# Point mutations in a nanobody directed at Smoothelin-like protein 1

The target is Smoothelin-like protein 1 from Thoracicalcarea, possibly a single domain of it.

Target sequence: MLFWVQCRLRDYKTIKVENFSTSWADGMAFCALIHHFFPDAFDFNKLDPRNRRYNFDLAFRTADQRAGIFPLLDADDMVSMEKPDWKSVFAYIQSIYAVLK

Starting nanobody, numbered sequentially along the chain: QVQLQESGGGLVQPGGSLRLSCSASGSILSLNVVGWYRQALGKQRELVANIYRNDRTIYIDSVKGRFTISRDNAKNMVYLQMNSLKPEDTAVYFCNALVRSPSSRSLFDMYWGQGTQVTVSS

All structures and binding effects described here are computed, not measured.

## 1. R56F

The first mutation, R56F in CDR2, is predicted to weaken binding. In the starting design, Arg56 forms a salt bridge with the target's Asp64, hydrogen-bonds to the backbone of Gly68 and lies against Phe70. Phenylalanine rests on Gly68, Ile69 and Phe70 but can make neither polar interaction. A salt bridge appears elsewhere, between the binder's Asp61 and the target's Lys101, yet the gains apparently fall short of replacing arginine's charged tip. The starting design remains the incumbent.

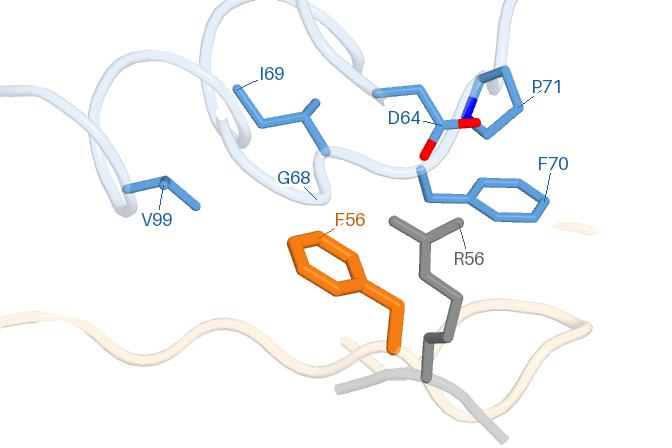
R56F near the target's Asp64, Gly68 and Phe70, with the old side chain gray, the new one orange and target residues blue. The close-ups each come from a single predicted structure, whose polar contacts are dashed; the discussion ignores those that don't recur across predictions.

## 2. I58R

I58R, also in CDR2, brings a large predicted loss and is discarded. Ile58 sits against Ser95 and Val99 in a helical part of the target. The mutant cannot be placed reliably on the target, so its contacts are unknown. A long, charged side chain is plausibly a poor substitute for a compact hydrocarbon here.

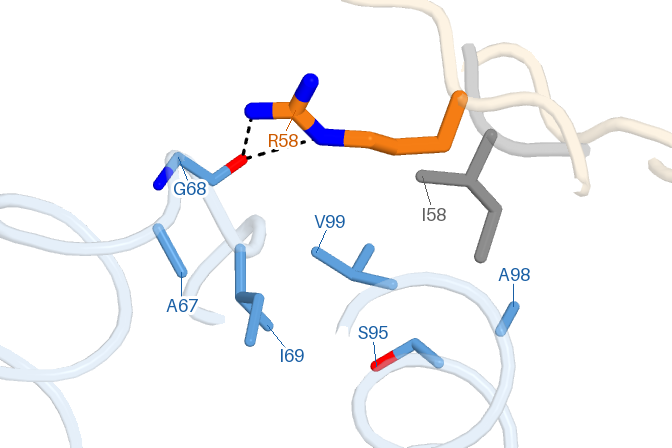
I58R with the target's Ser95, Ala98 and Val99.

## 3. R56L

The calculation strongly disfavors R56L, and Arg56 stays. Leucine gives up arginine's interactions with the target's Asp64, Gly68 and Phe70 and meets only Val99. The binder's framework residue Tyr37 also loses its hydrogen bond to the target's Gln94. As with phenylalanine, a purely nonpolar side chain seems unable to serve a site that offers a carboxylate and a backbone carbonyl.

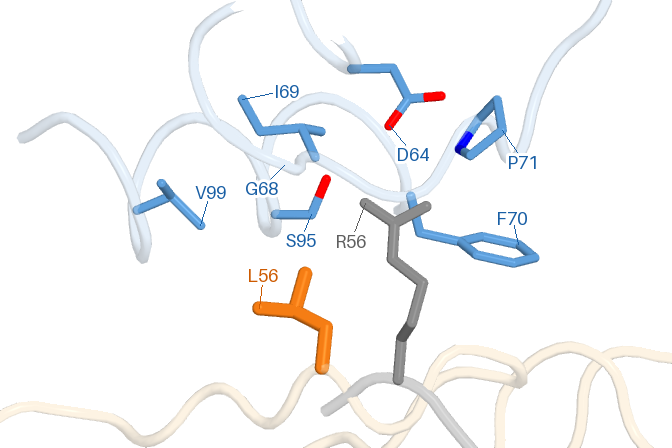
R56L with the target's Asp64, Gly68, Phe70 and Val99.

## 4. S106N

In CDR3, S106N is predicted to be very damaging and is not kept. Ser106 hydrogen-bonds to the target's Asp85. The longer asparagine instead bonds to Ser80 and the backbone of Asp77, and touches Met81. Meanwhile the binder's neighboring Leu107 loses its backbone hydrogen bond to Asp85 and its contact with Asp77. The new interactions may come at the price of unseating the loop.

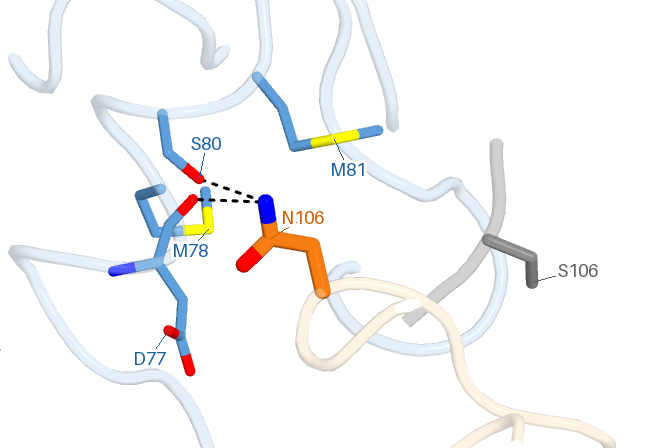
S106N with the target's Asp77, Ser80 and Met81, the old binder superimposed on the new pose.

## 5. Y52R

Y52R in CDR2 is predicted to weaken binding greatly, leaving the incumbent unchanged. The ring of Tyr52 lies against the target's Phe70. Arginine keeps that contact, reaches Leu72 and hydrogen-bonds to the backbone of Pro71, but the nanobody settles in a different position. The binder's Asn54 leaves Phe70, Arg56 loses its bond to Gly68, and Ile58 leaves Ser95. An aromatic ring probably seats CDR2 on this nonpolar patch better than a flexible, charged chain does.

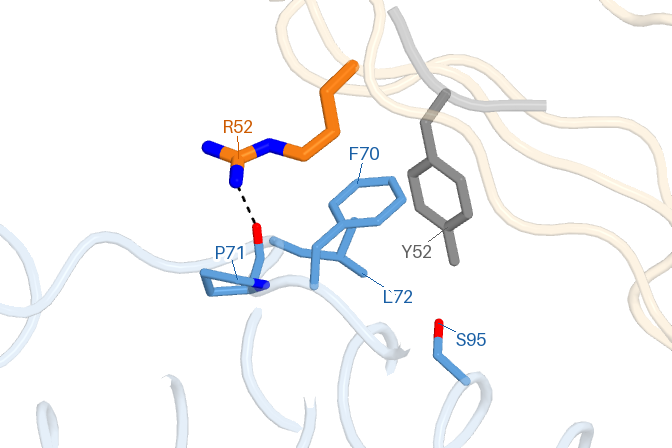
Y52R with the target's Phe70, Pro71 and Leu72.

## 6. F108Y

The CDR3 mutation F108Y is predicted to be tolerated, with no advantage that would displace the incumbent. Phe108 contacts the target's Leu72 and Ser88, and its backbone hydrogen-bonds to Asp85. Tyrosine keeps both contacts and adds a hydrogen bond to the backbone of Leu72, while its own backbone now bonds to Ser88. The hydroxyl finds a partner, but this may only repay the cost of removing it from water.

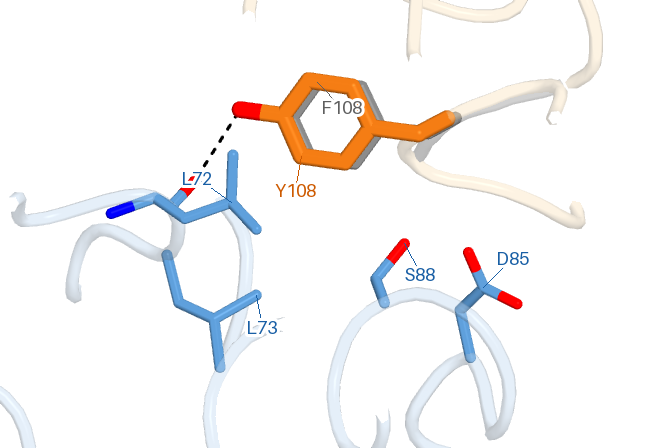
F108Y with the target's Leu72, Asp85 and Ser88.

## 7. R56Y

A large predicted loss follows R56Y, so arginine is again retained. Tyrosine preserves both the hydrogen bond to the target's Gly68 backbone and the contact with Phe70, but not the salt bridge to Asp64. Every replacement tried here removes the positive charge and fares worse, which suggests that the charge matters. The contacts do not explain why tyrosine fares worse than phenylalanine.

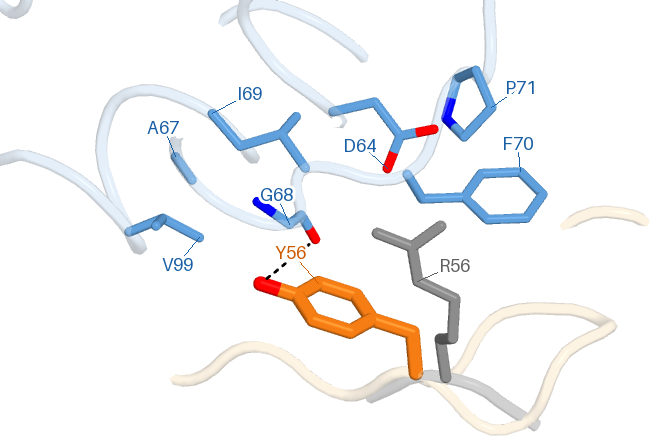
R56Y with the target's Asp64, Gly68 and Phe70.

## 8. F108I

F108I is favored by the calculation and becomes the incumbent. Like phenylalanine, isoleucine contacts the target's Leu72 and Ser88, although its backbone hydrogen bond goes to Ser88 instead of Asp85. The binder's Asn32 and Arg53 now reach the target's Phe70, while Arg56 moves from Phe70 onto Gly68. Tyrosine made the same backbone switch without benefit, so the likelier cause is that a smaller aliphatic side chain fits this spot better than a ring.

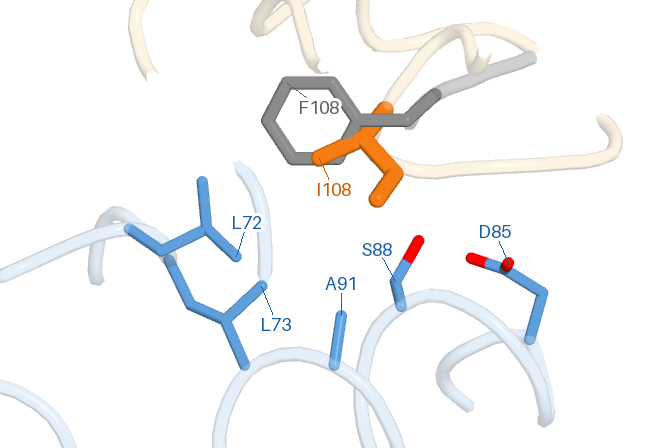
F108I with the target's Leu72, Leu73, Asp85 and Ser88.

## 9. V33A

V33A in CDR1 yields a predicted gain and is carried forward with Ile108. Val33 only grazes the target's Leu72, and alanine makes no consistent contact at all. The new contacts arise in CDR3, where Leu98 meets the target's Leu72, Ile108 reaches Leu73 and Met110 lies against Lys87. The benefit thus appears indirect: trimming the side chain may leave room for CDR3 to close onto the target.

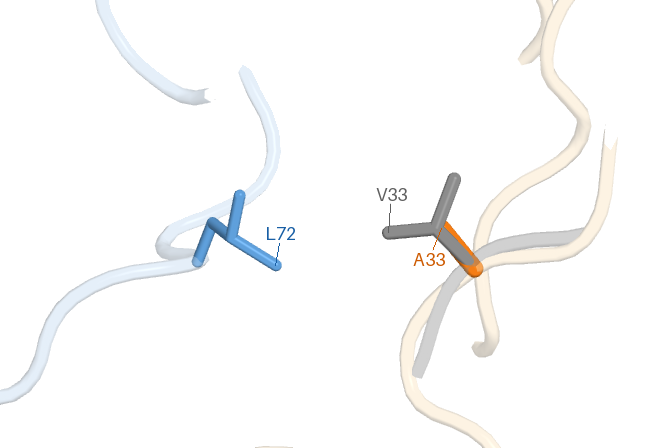
V33A beside the target's Leu72.

## 10. L107I

L107I is heavily disfavored by the calculation, and leucine stays. In the incumbent, Leu107 of CDR3 is surrounded by the target's Leu73, Asp77, Met78, Met81, Pro84 and Ser88, and its backbone hydrogen-bonds to Asp85 and Ser88. Isoleucine touches only Met81 and Asp85 and loses those bonds, and the binder's adjacent Ile108 comes away from the target's Leu72. The two isomers are similarly hydrophobic, so shape is the probable cause. Isoleucine branches next to the backbone and may be unable to enter the pocket that leucine fills.

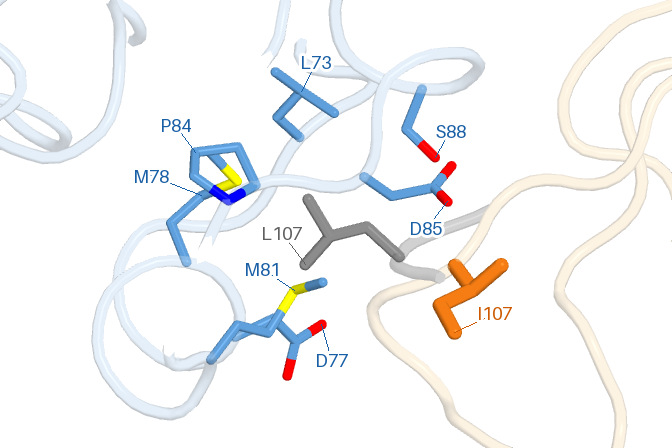
L107I with the target's Leu73, Met78, Met81, Pro84, Asp85 and Ser88.

## 11. Y52F

The predicted effect of Y52F is neutral, and the incumbent keeps tyrosine. Phenylalanine maintains the contact with the target's Phe70 and also touches Leu72. Set beside the arginine mutant, this suggests that the ring is the useful part of Tyr52 and that the hydroxyl is dispensable.

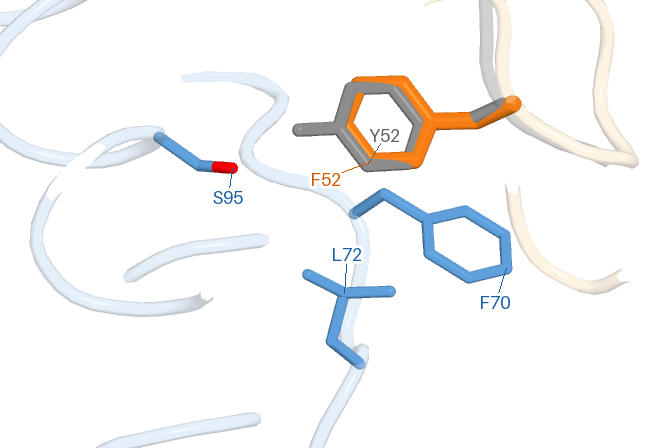
Y52F with the target's Phe70 and Leu72.

## 12. I108L

I108L is predicted to strengthen binding, and the mutant, which retains Ala33, takes over as the incumbent. Both side chains contact the target's Leu72, Leu73 and Ser88, and both residues keep a backbone hydrogen bond to Ser88. The contacts therefore do not account for the difference. Leucine, branching farther from the backbone, may simply fit the same surface with less strain.

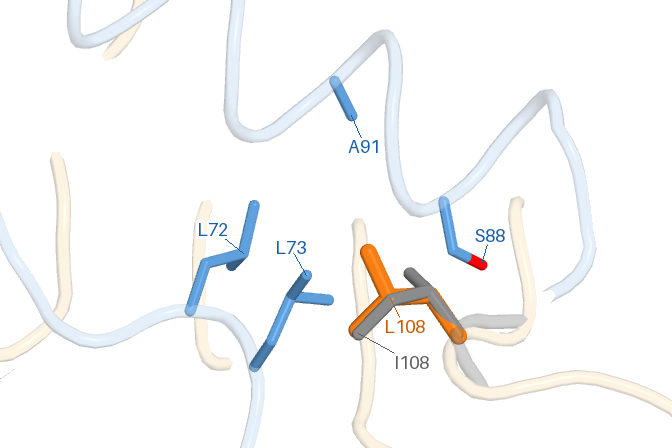
I108L with the target's Leu72, Leu73 and Ser88.

## 13. I58K

I58K is predicted to be highly damaging and is rejected. In the incumbent, Ile58 rests on the target's Ser95 and Ala98, whereas lysine leaves both and touches Val99. In CDR3, Arg100 trades its hydrogen bonds to the backbone of the target's Pro71 and Leu72 for a salt bridge with Asp77. Lysine and arginine both fare badly at position 58, consistent with a small, largely nonpolar site that offers no partner for a positive charge.

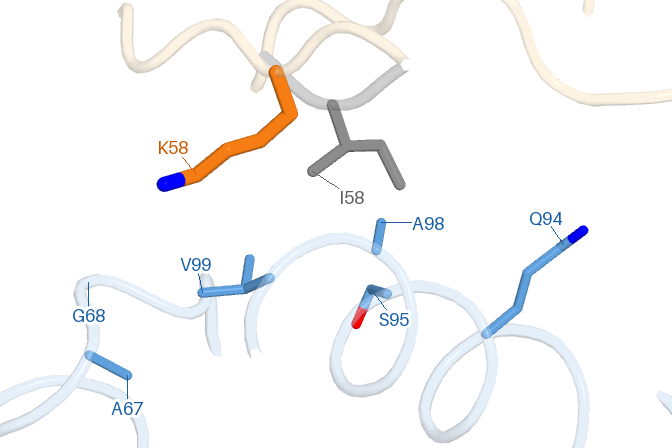
I58K with the target's Ser95, Ala98 and Val99.

## 14. Y59F

The calculation is indifferent to Y59F in CDR2, so the incumbent stands. Tyrosine and phenylalanine alike only brush the target's Ala98. At the margin of the interface, the hydroxyl seems to contribute little.

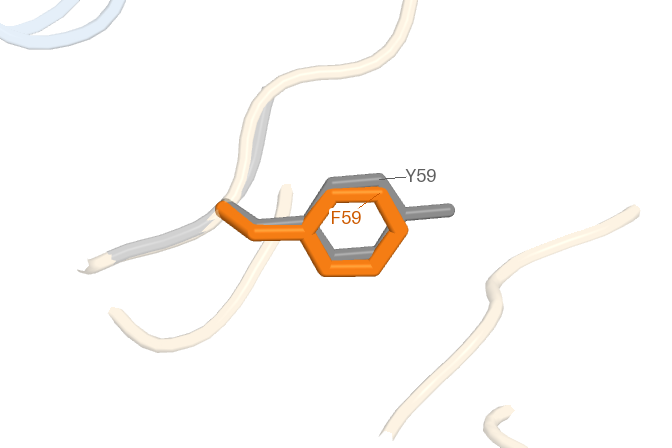
Y59F, with no target residue near enough to be drawn.

## 15. A33P

A33P gives a predicted loss, and alanine is kept. Proline presses against the target's Leu72, which alanine hardly reaches. However, the binder's Arg100 again loses its backbone partners, Pro71 and Leu72, and pairs with Asp77. Both valine and proline fare worse than alanine, suggesting that extra bulk here hinders the fit of CDR3. Proline may also constrain the CDR1 backbone.

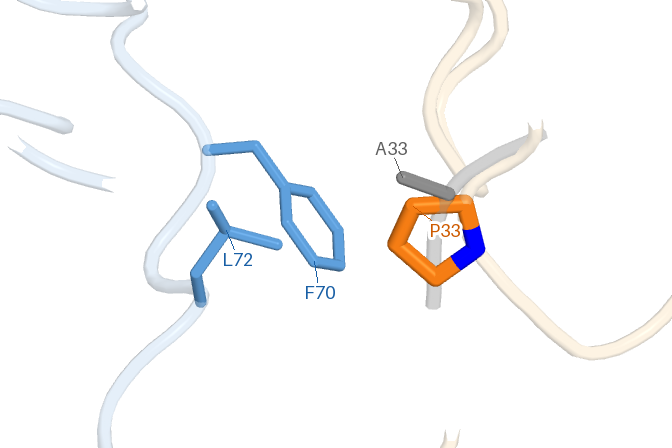
A33P with the target's Phe70 and Leu72.

## 16. M110I

M110I in CDR3 is predicted to be tolerated but brings no gain, so methionine remains. Either side chain lies against the target's Lys87, presumably along its hydrocarbon stem. The binder's Tyr37 gains a hydrogen bond to the target's Gln94 without evident benefit. This contact appears less sensitive to shape than the one at position 107.

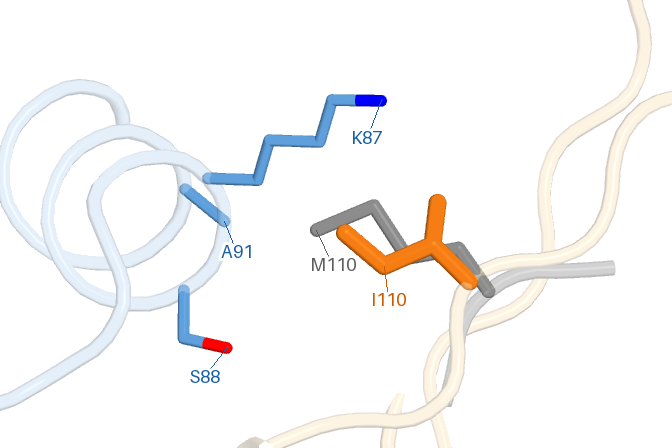
M110I with the target's Lys87, Ser88 and Ala91.

## 17. S103G

Predicted binding is essentially unchanged by S103G, which is not adopted. Ser103 in CDR3 makes only glancing contact with the target's Met81, and glycine has no lasting contact. The serine side chain apparently does little at this edge of the interface.

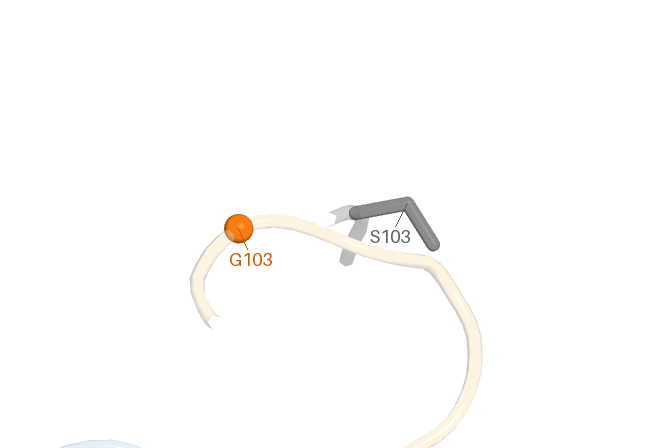
S103G, with no target residue within drawing range.

## 18. L108H

L108H is disfavored by the calculation, and Leu108 is retained. Histidine still touches the target's Leu72 and forms hydrogen bonds with Ser88 and, through the backbone, Lys87, but it no longer reaches Leu73. The binder's Arg100 also leaves the target's Pro71, Leu72 and Asp74 for Asp77. A polar ring seems a poorer match than an aliphatic chain for the target's adjacent leucines, in keeping with the earlier preference for isoleucine over phenylalanine.

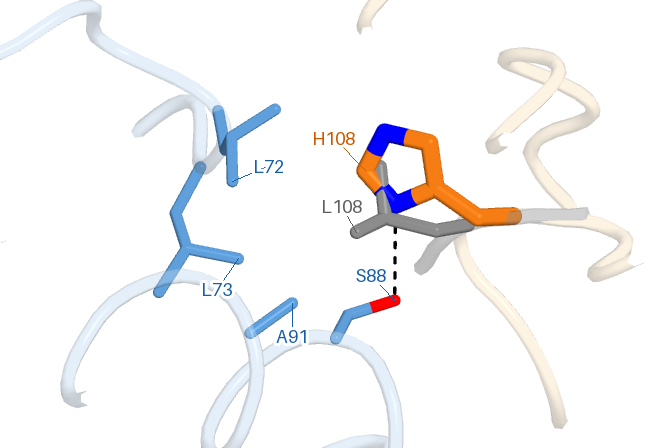
L108H with the target's Leu72, Leu73 and Ser88.

## 19. S104N

S104N in CDR3 produces a large predicted loss and leaves the incumbent in place. Ser104 scarcely reaches the target's Met81, and asparagine makes no persistent contact, so direct interactions do not explain the result. Elsewhere in the loop, Arg100 loses its salt bridge to the target's Asp74 and its hydrogen bond to the Pro71 backbone, while Ser106 moves onto Asp77. Ser104 may help maintain the loop's conformation.

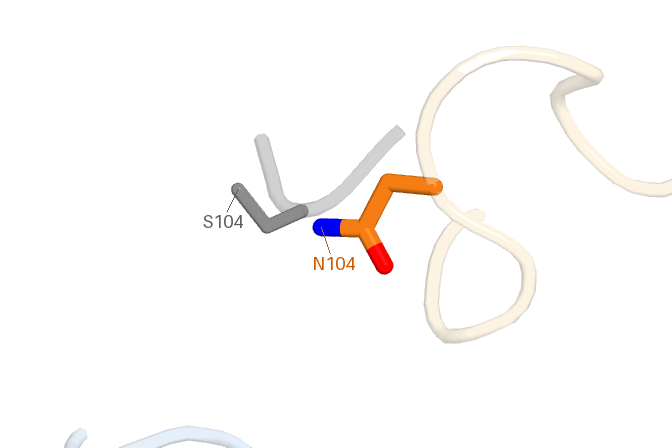
S104N, with the old binder superimposed on the new pose and no target residue close enough to show.

## The final design

The best design overall carries V33A and F108L, the latter reached by way of isoleucine. The calculation favors it strongly over the starting nanobody and models its interface with confidence.

Final sequence: QVQLQESGGGLVQPGGSLRLSCSASGSILSLNAVGWYRQALGKQRELVANIYRNDRTIYIDSVKGRFTISRDNAKNMVYLQMNSLKPEDTAVYFCNALVRSPSSRSLLDMYWGQGTQVTVSS

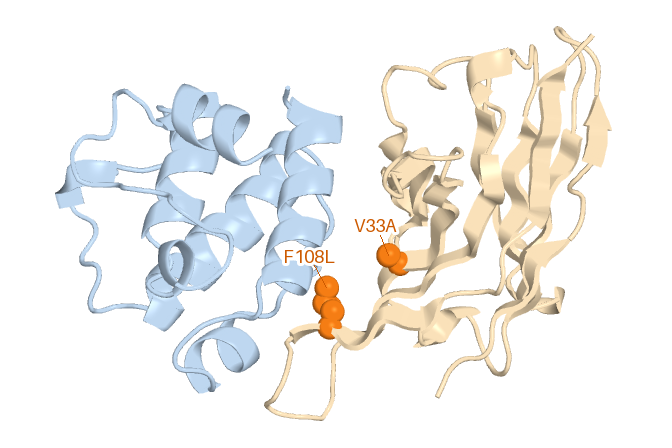
The final complex, with the target pale blue, the binder pale orange and the side chains that differ from the start shown as orange spheres.

## What the predictions favor against this target

The predictions favor a hydrophobic anchor in CDR3, with leucine at both 107 and 108. Leu107 fills the pocket lined by the target's Leu73, Met78, Met81 and Pro84, while Leu108 covers Leu72 and Leu73. Backbone hydrogen bonds to Asp85 and Ser88 secure the pair. The binder's Leu98 adds contact with the target's Leu72, and a small residue at 33 appears to make room for this arrangement. Arg100, never itself mutated, pairs with the target's Asp74 and bonds to the backbone of Pro71 and Leu72; several disfavored mutants disturb these interactions.

In CDR2, the calculation prefers an aromatic ring at 52 against the target's Phe70, and isoleucine at 58 against Ser95 and Ala98. Arginine is the best residue tried at 56, although in the final model it bonds to the target's Ala67 backbone and no longer bridges to Asp64.

Positions 59, 103 and 110 accept the modest changes tried. The predictions argue against positive charge at 52 or 58, uncharged replacements at 56, isoleucine at 107, rings at 108, added bulk at 33, and asparagine in place of the serines at 104 and 106. Against this target, they reward nonpolar side chains of the right shape more reliably than additional hydrogen bonds.